# Side-chain replacements in a nanobody against a high potential iron-sulfur protein

A loop phenylalanine offers its aromatic ring to a binder on this high potential iron-sulfur protein from Rhodanobacteraceae. The rest of the site combines polar and nonpolar loop residues with a hydrophobic helical patch.

Target sequence: MRASAAGLPHLSPTDPAAQALGYVEDTAQVDQAKYPNHKPSQDCSNCNFYRGAAGAPWGPCQLFPGKDVNAKGWCSAHATRK

Starting nanobody: QLQLVESGGGLVQAGGSLRLSCTASGSTYYSGWFRQGPGKEREFVASIFDDSGRIYYVDSVKGRFTISRDNAKNTLYLQMNSLKSEDTAVYYCAAAEKDDDDYLIHWGKGTRVTVSS

Co-folded model of the target and the binder:
């Protein structure tokens, strides 16, 4: 397999599913006017849908089947782990 | 375990309408529709967050498809209007159970939609 160490192709921010959910590769890039409930402390690494290994820069997300998301990323479906 | 049962698929002419249903065995936090066309990867179509009512659509279906939920029946709907041949796919219901520690996504077995010209 020619994917990264996480194993899956990286989700592109231009992917239709990524655009539908407002996915960005860095949570600091979120447009706060469009997503006013976004908090800078939220990223994929602390999201309940994320399935990447701790410390890995990319990992799978249940909402984007077949793709790895950036662990520092964010989307509007974010559900902070408790 | 959360179980999901889809219905409503079928054969329809282009320009026509179908309504898909997905009945869940319990309350959900997230539910949505994905589809897989012939030889293609499964793709996101629409989703709803049941507590907030936030709704998301892929751009190719906006204005044609409407997702909704009847919480009393634990049933998710997808009203599909102005259907096009490119909407032909197996449609899958997906959901995460409310209060699940992991928010693990559960999938239905799918319902086939065929749009003919």
């Amino acid at each position: 397999m020619r994917a990264s160490a996480a194993g899956l192709p990286h989700l592109s921010p231009t992917d239709p599913a990524a655009q539908a959910l407002g996915y960005v590769e860095d949570t600091a890039q979120v447009d706060q006017a469009k997503y006013p409930n976004h908090k800078p402390s939220q990223d994929c690494s602390n999201c309940n849908f994320y399935r990447g290994a701790a410390g890995a820069p990319w990992g799978p997300c249940q909402l984007f089947p077949g793709k790895d998301v950036n662990a520092k990323g964010w989307c509007s479906a974010h559900a902070t782990r408790k | 375990q959360l179980q999901l049962v889809e219905s409503g698929g079928g054969l329809v002419q282009a320009g026509g309408s179908l309504r898909l249903s997905c009945t869940a065995s319990g309350s959900t936090y997230y539910s949505g529709w994905f589809r897989q066309g012939p030889g293609k990867e499964r793709e996101f179509v629409a989703s709803i967050f049941d507590d907030s009512g936030r709704i998301y659509y892929v751009d190719s279906v906006k204005g044609r498809f409407t997702i909704s939920r009847d919480n009393a029946k634990n049933t998710l709907y997808l009203q599909m209007n102005s259907l096009k041949s490119e909407d032909t796919a197996v449609y899958y219901c997906a959901a995460a159970e409310k209060d699940d520690d992991d928010y693990l996504i559960h999938w239905g077995k799918g319902t086939r939609v065929t749009v003919s010209s």

Both chains are numbered sequentially, without an antibody numbering scheme. All structures and binding changes here are computed, not measured. Each step makes one replacement in the incumbent, the best design so far.

## 1. Tyr30 to Phe

Binder Tyr30 rests against target Phe49 and Leu63. What's the binding verdict on Phe here?

Unfavorable: predicted binding is weaker. The variant has no reliable pose, so the role of the missing hydroxyl is unclear.

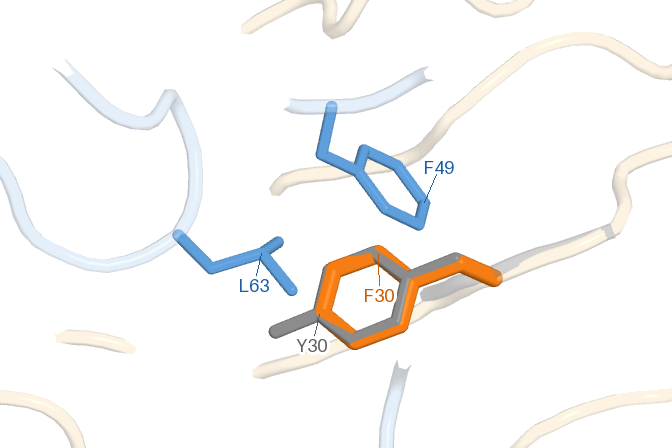
Tyr30 to Phe, overlaid on the earlier pose, with the old side chain gray, the new one orange, and target Phe49 and Leu63 blue. In every panel, a dashed line is a polar contact in that particular model; the text goes by what most predictions agree on, which may be fewer bonds.

## 2. Tyr29 to Leu

Binder Tyr29 also touches target Phe49. Does Leu favor or disfavor complex formation?

The model disfavors it. The new contacts are uncertain, but a branched side chain may meet the target's ring less well than another ring does.

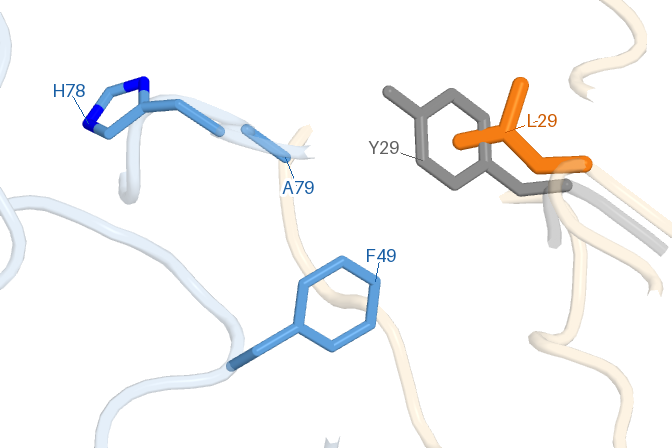
Tyr29 to Leu, beside target Phe49, His78 and Ala79.

## 3. Tyr56 to Arg

Binder Tyr56 lies against target Leu21 and Ser76, hydrogen-bonding to the serine. Does Arg enhance binding?

No, predicted binding is greatly diminished. No dependable pose emerges, though a long, charged side chain plausibly suits the surface around Leu21 poorly.

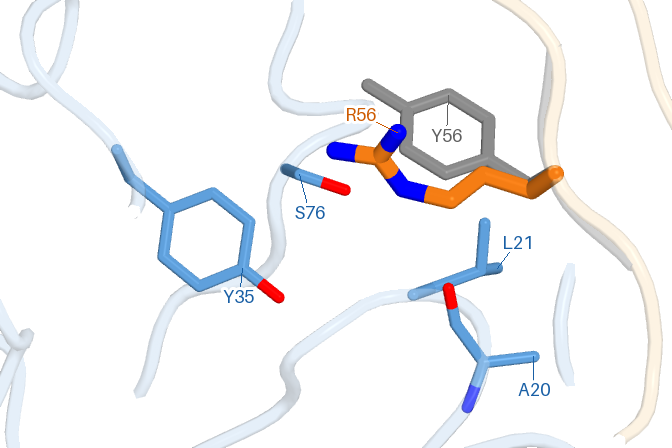
Tyr56 to Arg, overlaid on the earlier pose near target Ala20, Leu21, Tyr35 and Ser76.

## 4. Tyr29 to Asp

Is replacing binder Tyr29, a partner of target Phe49, with Asp harmful or helpful?

Harmful, by prediction. The pose is unsettled, but both Asp and Leu remove an aromatic ring, which suggests the ring matters.

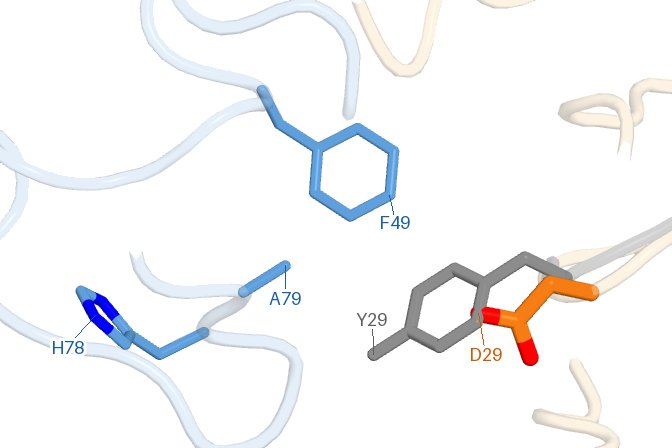
Tyr29 to Asp, overlaid on the earlier pose near target Phe49, His78 and Ala79.

## 5. Leu104 to Phe

Binder Leu104 only grazes target Arg51 and Gln62. What's the verdict on Phe?

Unfavorable: computed binding weakens, and the starting design remains the incumbent. With no trustworthy pose, contacts cannot explain the loss.

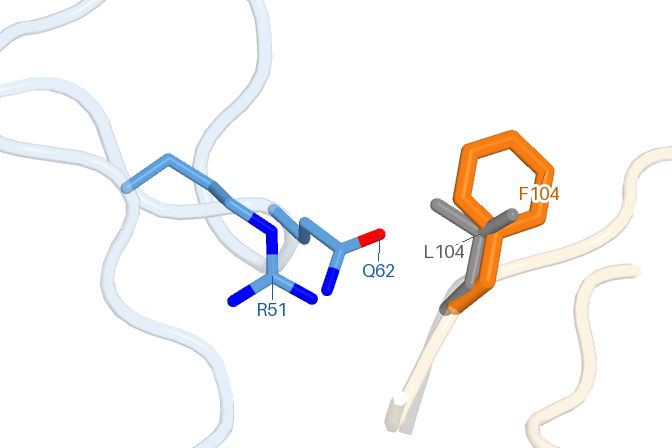
Leu104 to Phe, overlaid on the earlier pose near target Arg51 and Gln62.

## 6. Tyr56 to Thr

Binder Tyr56 spans target Leu21 and Ser76. Is complex formation favored or disfavored by Thr?

Favored in the model, so Thr56 enters the incumbent. It gives up Ser76 and settles against target Ala20 and Leu21, while binder Val58 also reaches Ala20. A compact side chain may let the helix sit closer. Elsewhere, binder Asp101 loses its backbone hydrogen bond to target Asn48, and binder Tyr103 leaves target Phe49.

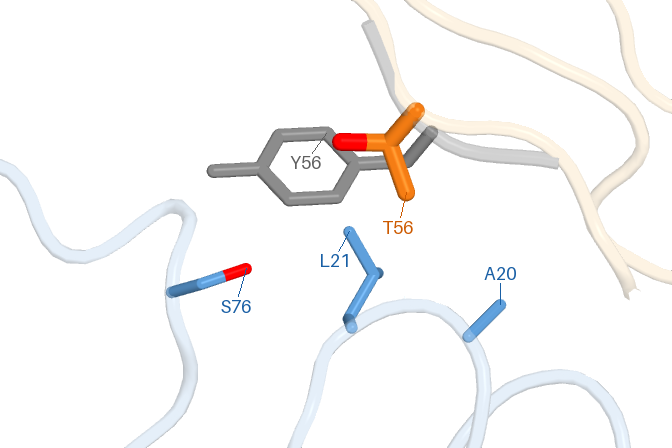
Tyr56 to Thr, beside target Ala20, Leu21 and Ser76.

## 7. Tyr30 to Phe

With Thr56 in place, binder Tyr30 still touches target Phe49 and Leu63. Does Phe enhance binding?

Yes, predicted binding is greatly enhanced, and Phe30 is kept. The ring retains both partners. Binder Tyr29 gains a hydrogen bond to target Asn48, binder Ala96 meets target Phe49, and binder Arg42 takes over from Trp107 against target Pro65.

Shedding a hydroxyl may suit this nonpolar patch. Since the same replacement loses in step 1, the benefit appears to depend on how the binder sits with Thr56.

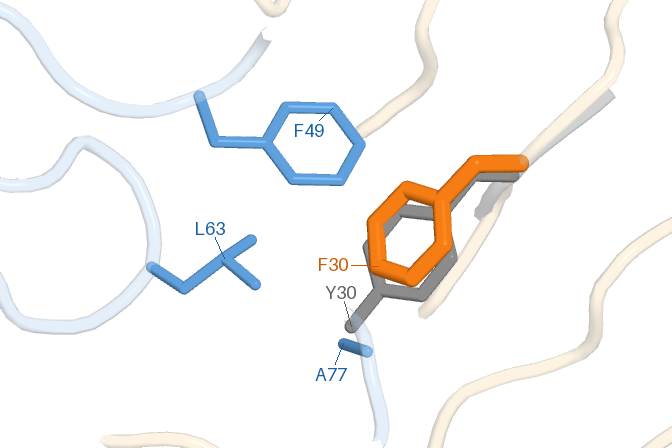
Tyr30 to Phe, beside target Phe49, Leu63 and Ala77.

## 8. Arg54 to Gln

Binder Arg54 hydrogen-bonds to the backbone of target Ser76. Is Gln harmful or helpful?

Very harmful to the modelled complex. The shorter, neutral Gln only brushes Ser76, although the lost bond need not be the cause.

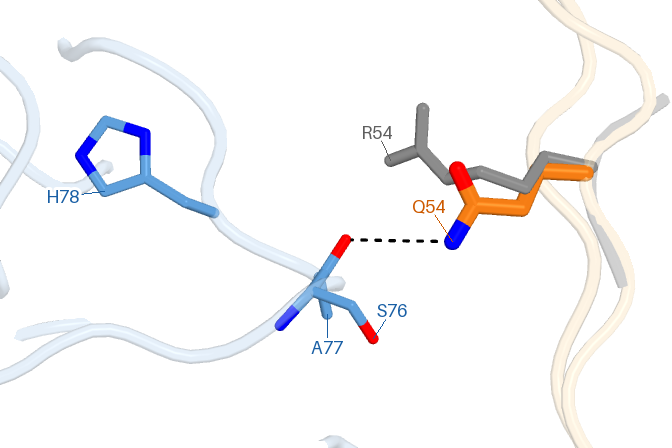
Arg54 to Gln, beside target Ser76, Ala77 and His78.

## 9. Arg54 to His

What's the verdict when His replaces binder Arg54, the partner of the target's Ser76 backbone?

Strongly unfavorable: predicted binding is far weaker. The variant cannot be placed reliably, leaving the reason open.

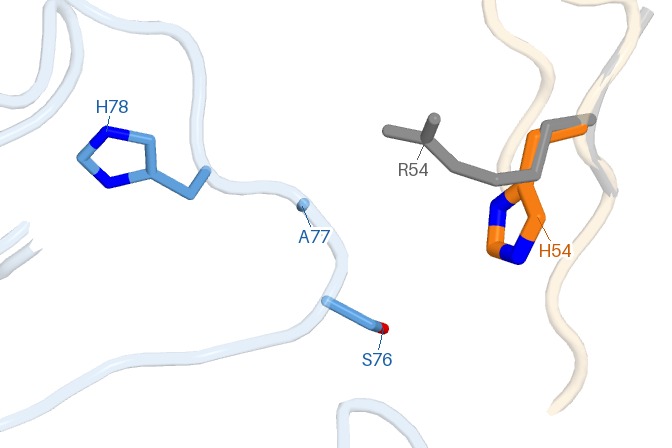
Arg54 to His, overlaid on the earlier pose near target Ser76, Ala77 and His78.

## 10. Phe30 to Met

Binder Phe30 bridges target Phe49 and Leu63. Does Met favor or disfavor the complex?

The model strongly disfavors it. Met keeps Phe49 but misses Leu63, and binder Tyr103 loses a contact with target Arg81. A flexible chain probably covers this patch less fully than a flat ring.

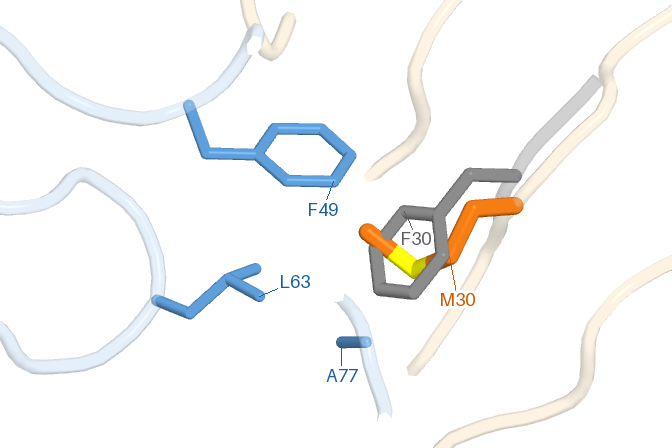
Phe30 to Met, beside target Phe49, Leu63 and Ala77.

## 11. Leu104 to Ile

Binder Leu104 skims target Arg51 and Gln62. Does its isomer Ile enhance binding?

No, computed binding falls sharply, and there is no secure pose to explain why. Branching next to the backbone might disturb the binder's loop.

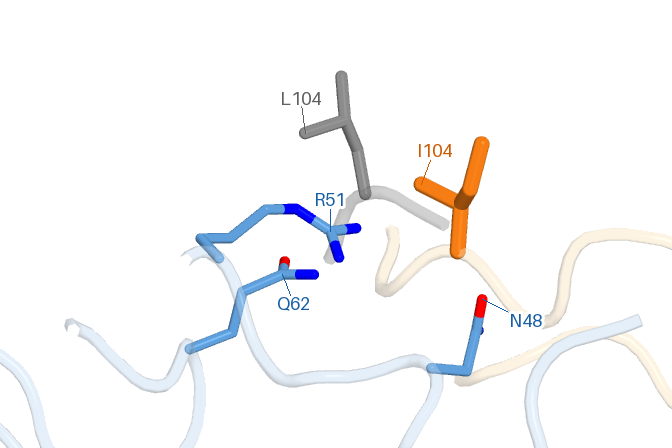
Leu104 to Ile, beside target Asn48, Arg51 and Gln62.

## 12. Tyr103 to Gly

Binder Tyr103 leans on target Asn48 and Arg81, and its backbone hydrogen-bonds to Gln62. Is Gly harmful or helpful?

Helpful, by prediction, and Gly103 joins the incumbent. It keeps the Gln62 bond and adds a backbone hydrogen bond to target Arg51, though binder Ile105 loses touch with target Leu63. Glycine's flexibility may let the main chain fit these polar partners better.

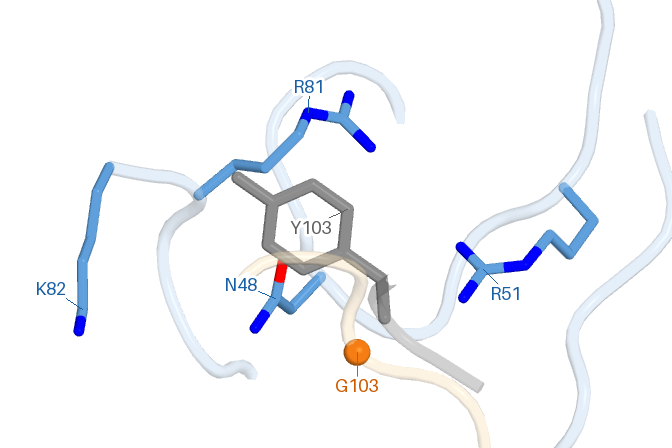
Tyr103 to Gly, beside target Asn48, Arg51, Arg81 and Lys82.

## 13. Gly103 to Leu

Binder Gly103 makes backbone hydrogen bonds to target Arg51 and Gln62. What's the verdict on Leu?

Unfavorable: modelled binding is weaker. Leu contacts target Asn48 and Phe49 and keeps the Gln62 bond, while binder Asp101 regains its bond to Asn48. However, the Arg51 bond disappears, binder Tyr29 loses its bond to Asn48, and binder Ala96 leaves target Phe49. The added packing apparently cannot repay those losses.

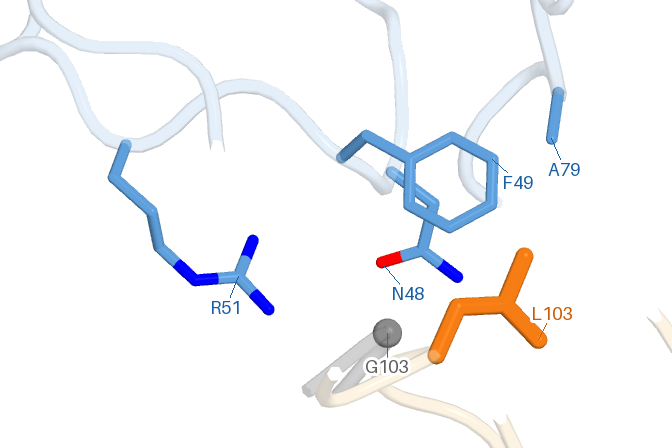
Gly103 to Leu, beside target Asn48, Phe49, Arg51 and Ala79.

## 14. Arg54 to Leu

Binder Arg54 still bonds to the backbone of target Ser76. Is complex formation favored or disfavored by Leu?

Neither: the prediction is about the same, and Arg54 stays. Leu, like Gln, scarcely reaches Ser76, so losing the bond cannot alone explain step 8. Leucine's nonpolar character may compensate, or Gly103 may change what is tolerated.

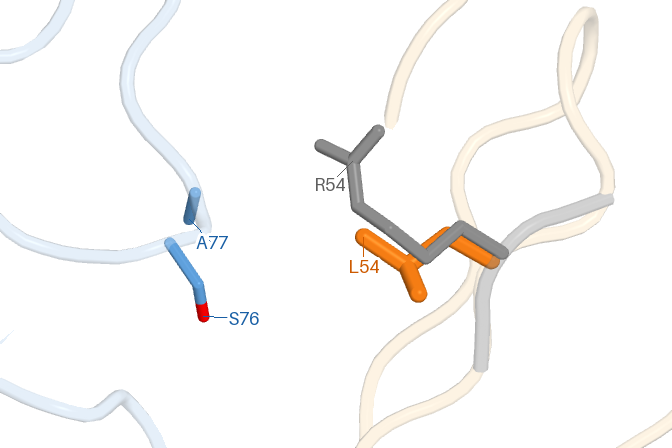
Arg54 to Leu, beside target Ser76 and Ala77.

## 15. Asp101 to Asn

Binder Asp101 has only glancing contact with target Asn48 and Lys82. Does Asn enhance binding?

No, predicted binding is essentially unaltered, and Asp101 remains. Asn is equally peripheral, suggesting that the charge contributes little.

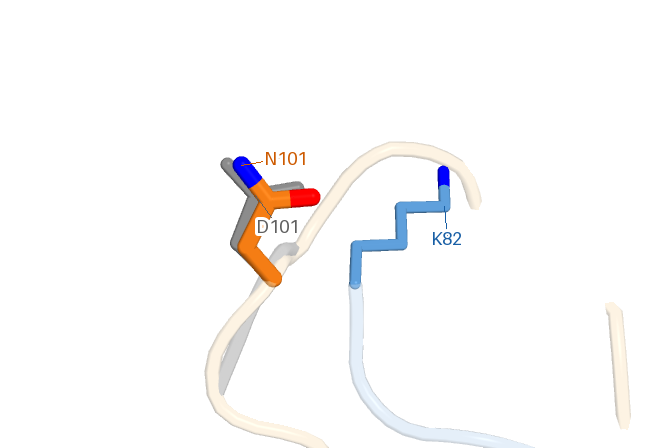
Asp101 to Asn, beside target Lys82.

## 16. Thr56 to Ile

Binder Thr56 sits against target Ala20 and Leu21. Is Ile harmful or helpful?

Harmful in the model. Ile touches the same residues, so contacts do not explain the difference. Threonine's smaller size or its hydroxyl may matter.

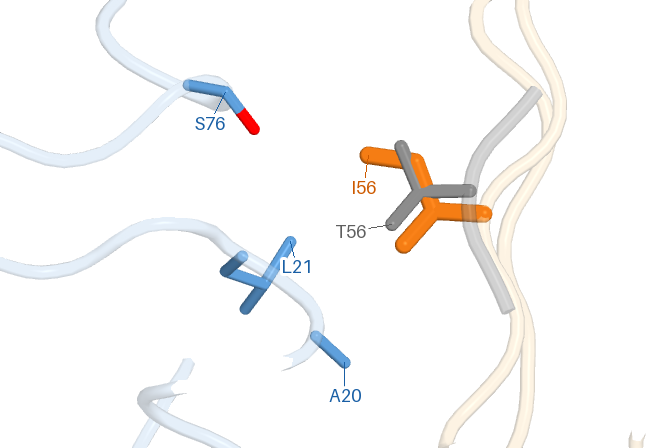
Thr56 to Ile, beside target Ala20, Leu21 and Ser76.

## 17. Leu104 to Tyr

Binder Leu104 remains at the fringe of target Arg51 and Gln62. What's the verdict on Tyr?

Indifferent: predicted binding shows no real change, and Leu104 stays. Tyr touches both just as lightly, while binder Ile105 regains target Leu63. Bulk alone seems not to explain the earlier loss with Phe, though that replacement is made in a different incumbent.

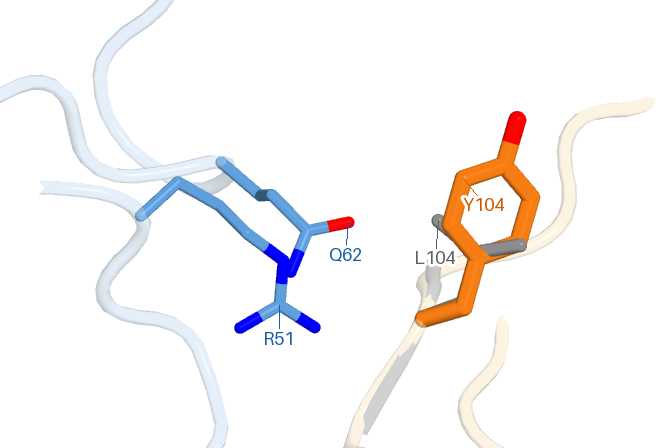
Leu104 to Tyr, beside target Arg51 and Gln62.

## What this target wants

The best design carries Tyr30 to Phe, Tyr56 to Thr and Tyr103 to Gly. It is predicted to bind far better than the start, with a confidently modelled interface.

Final sequence: QLQLVESGGGLVQAGGSLRLSCTASGSTYFSGWFRQGPGKEREFVASIFDDSGRITYVDSVKGRFTISRDNAKNTLYLQMNSLKSEDTAVYYCAAAEKDDDDGLIHWGKGTRVTVSS

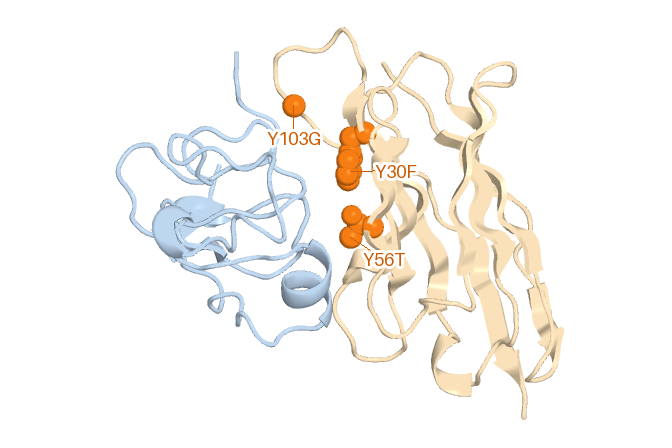
The final complex, with the target pale blue, the binder pale orange and the changed side chains as orange spheres.

The predictions favor aromatic rings around target Phe49: binder Tyr29, which also hydrogen-bonds to target Asn48, and binder Phe30, which also covers target Leu63. Binder Ala96 and Ile105 complete that cluster. Against target Ala20 and Leu21 they favor a compact Thr56, and Phe30 helps only in its company. At target Arg51 and Gln62 they favor backbone hydrogen bonds from binder Asp102, Gly103 and Ile105, with glycine the best residue tried at 103.

On the binder, the predictions argue against Leu or Asp at 29, Met at 30, Gln or His at 54, larger side chains at 56 and 103, and Phe or Ile at 104. Leu54, Asn101 and Tyr104 are each tolerated in the final design, with no expected gain in binding.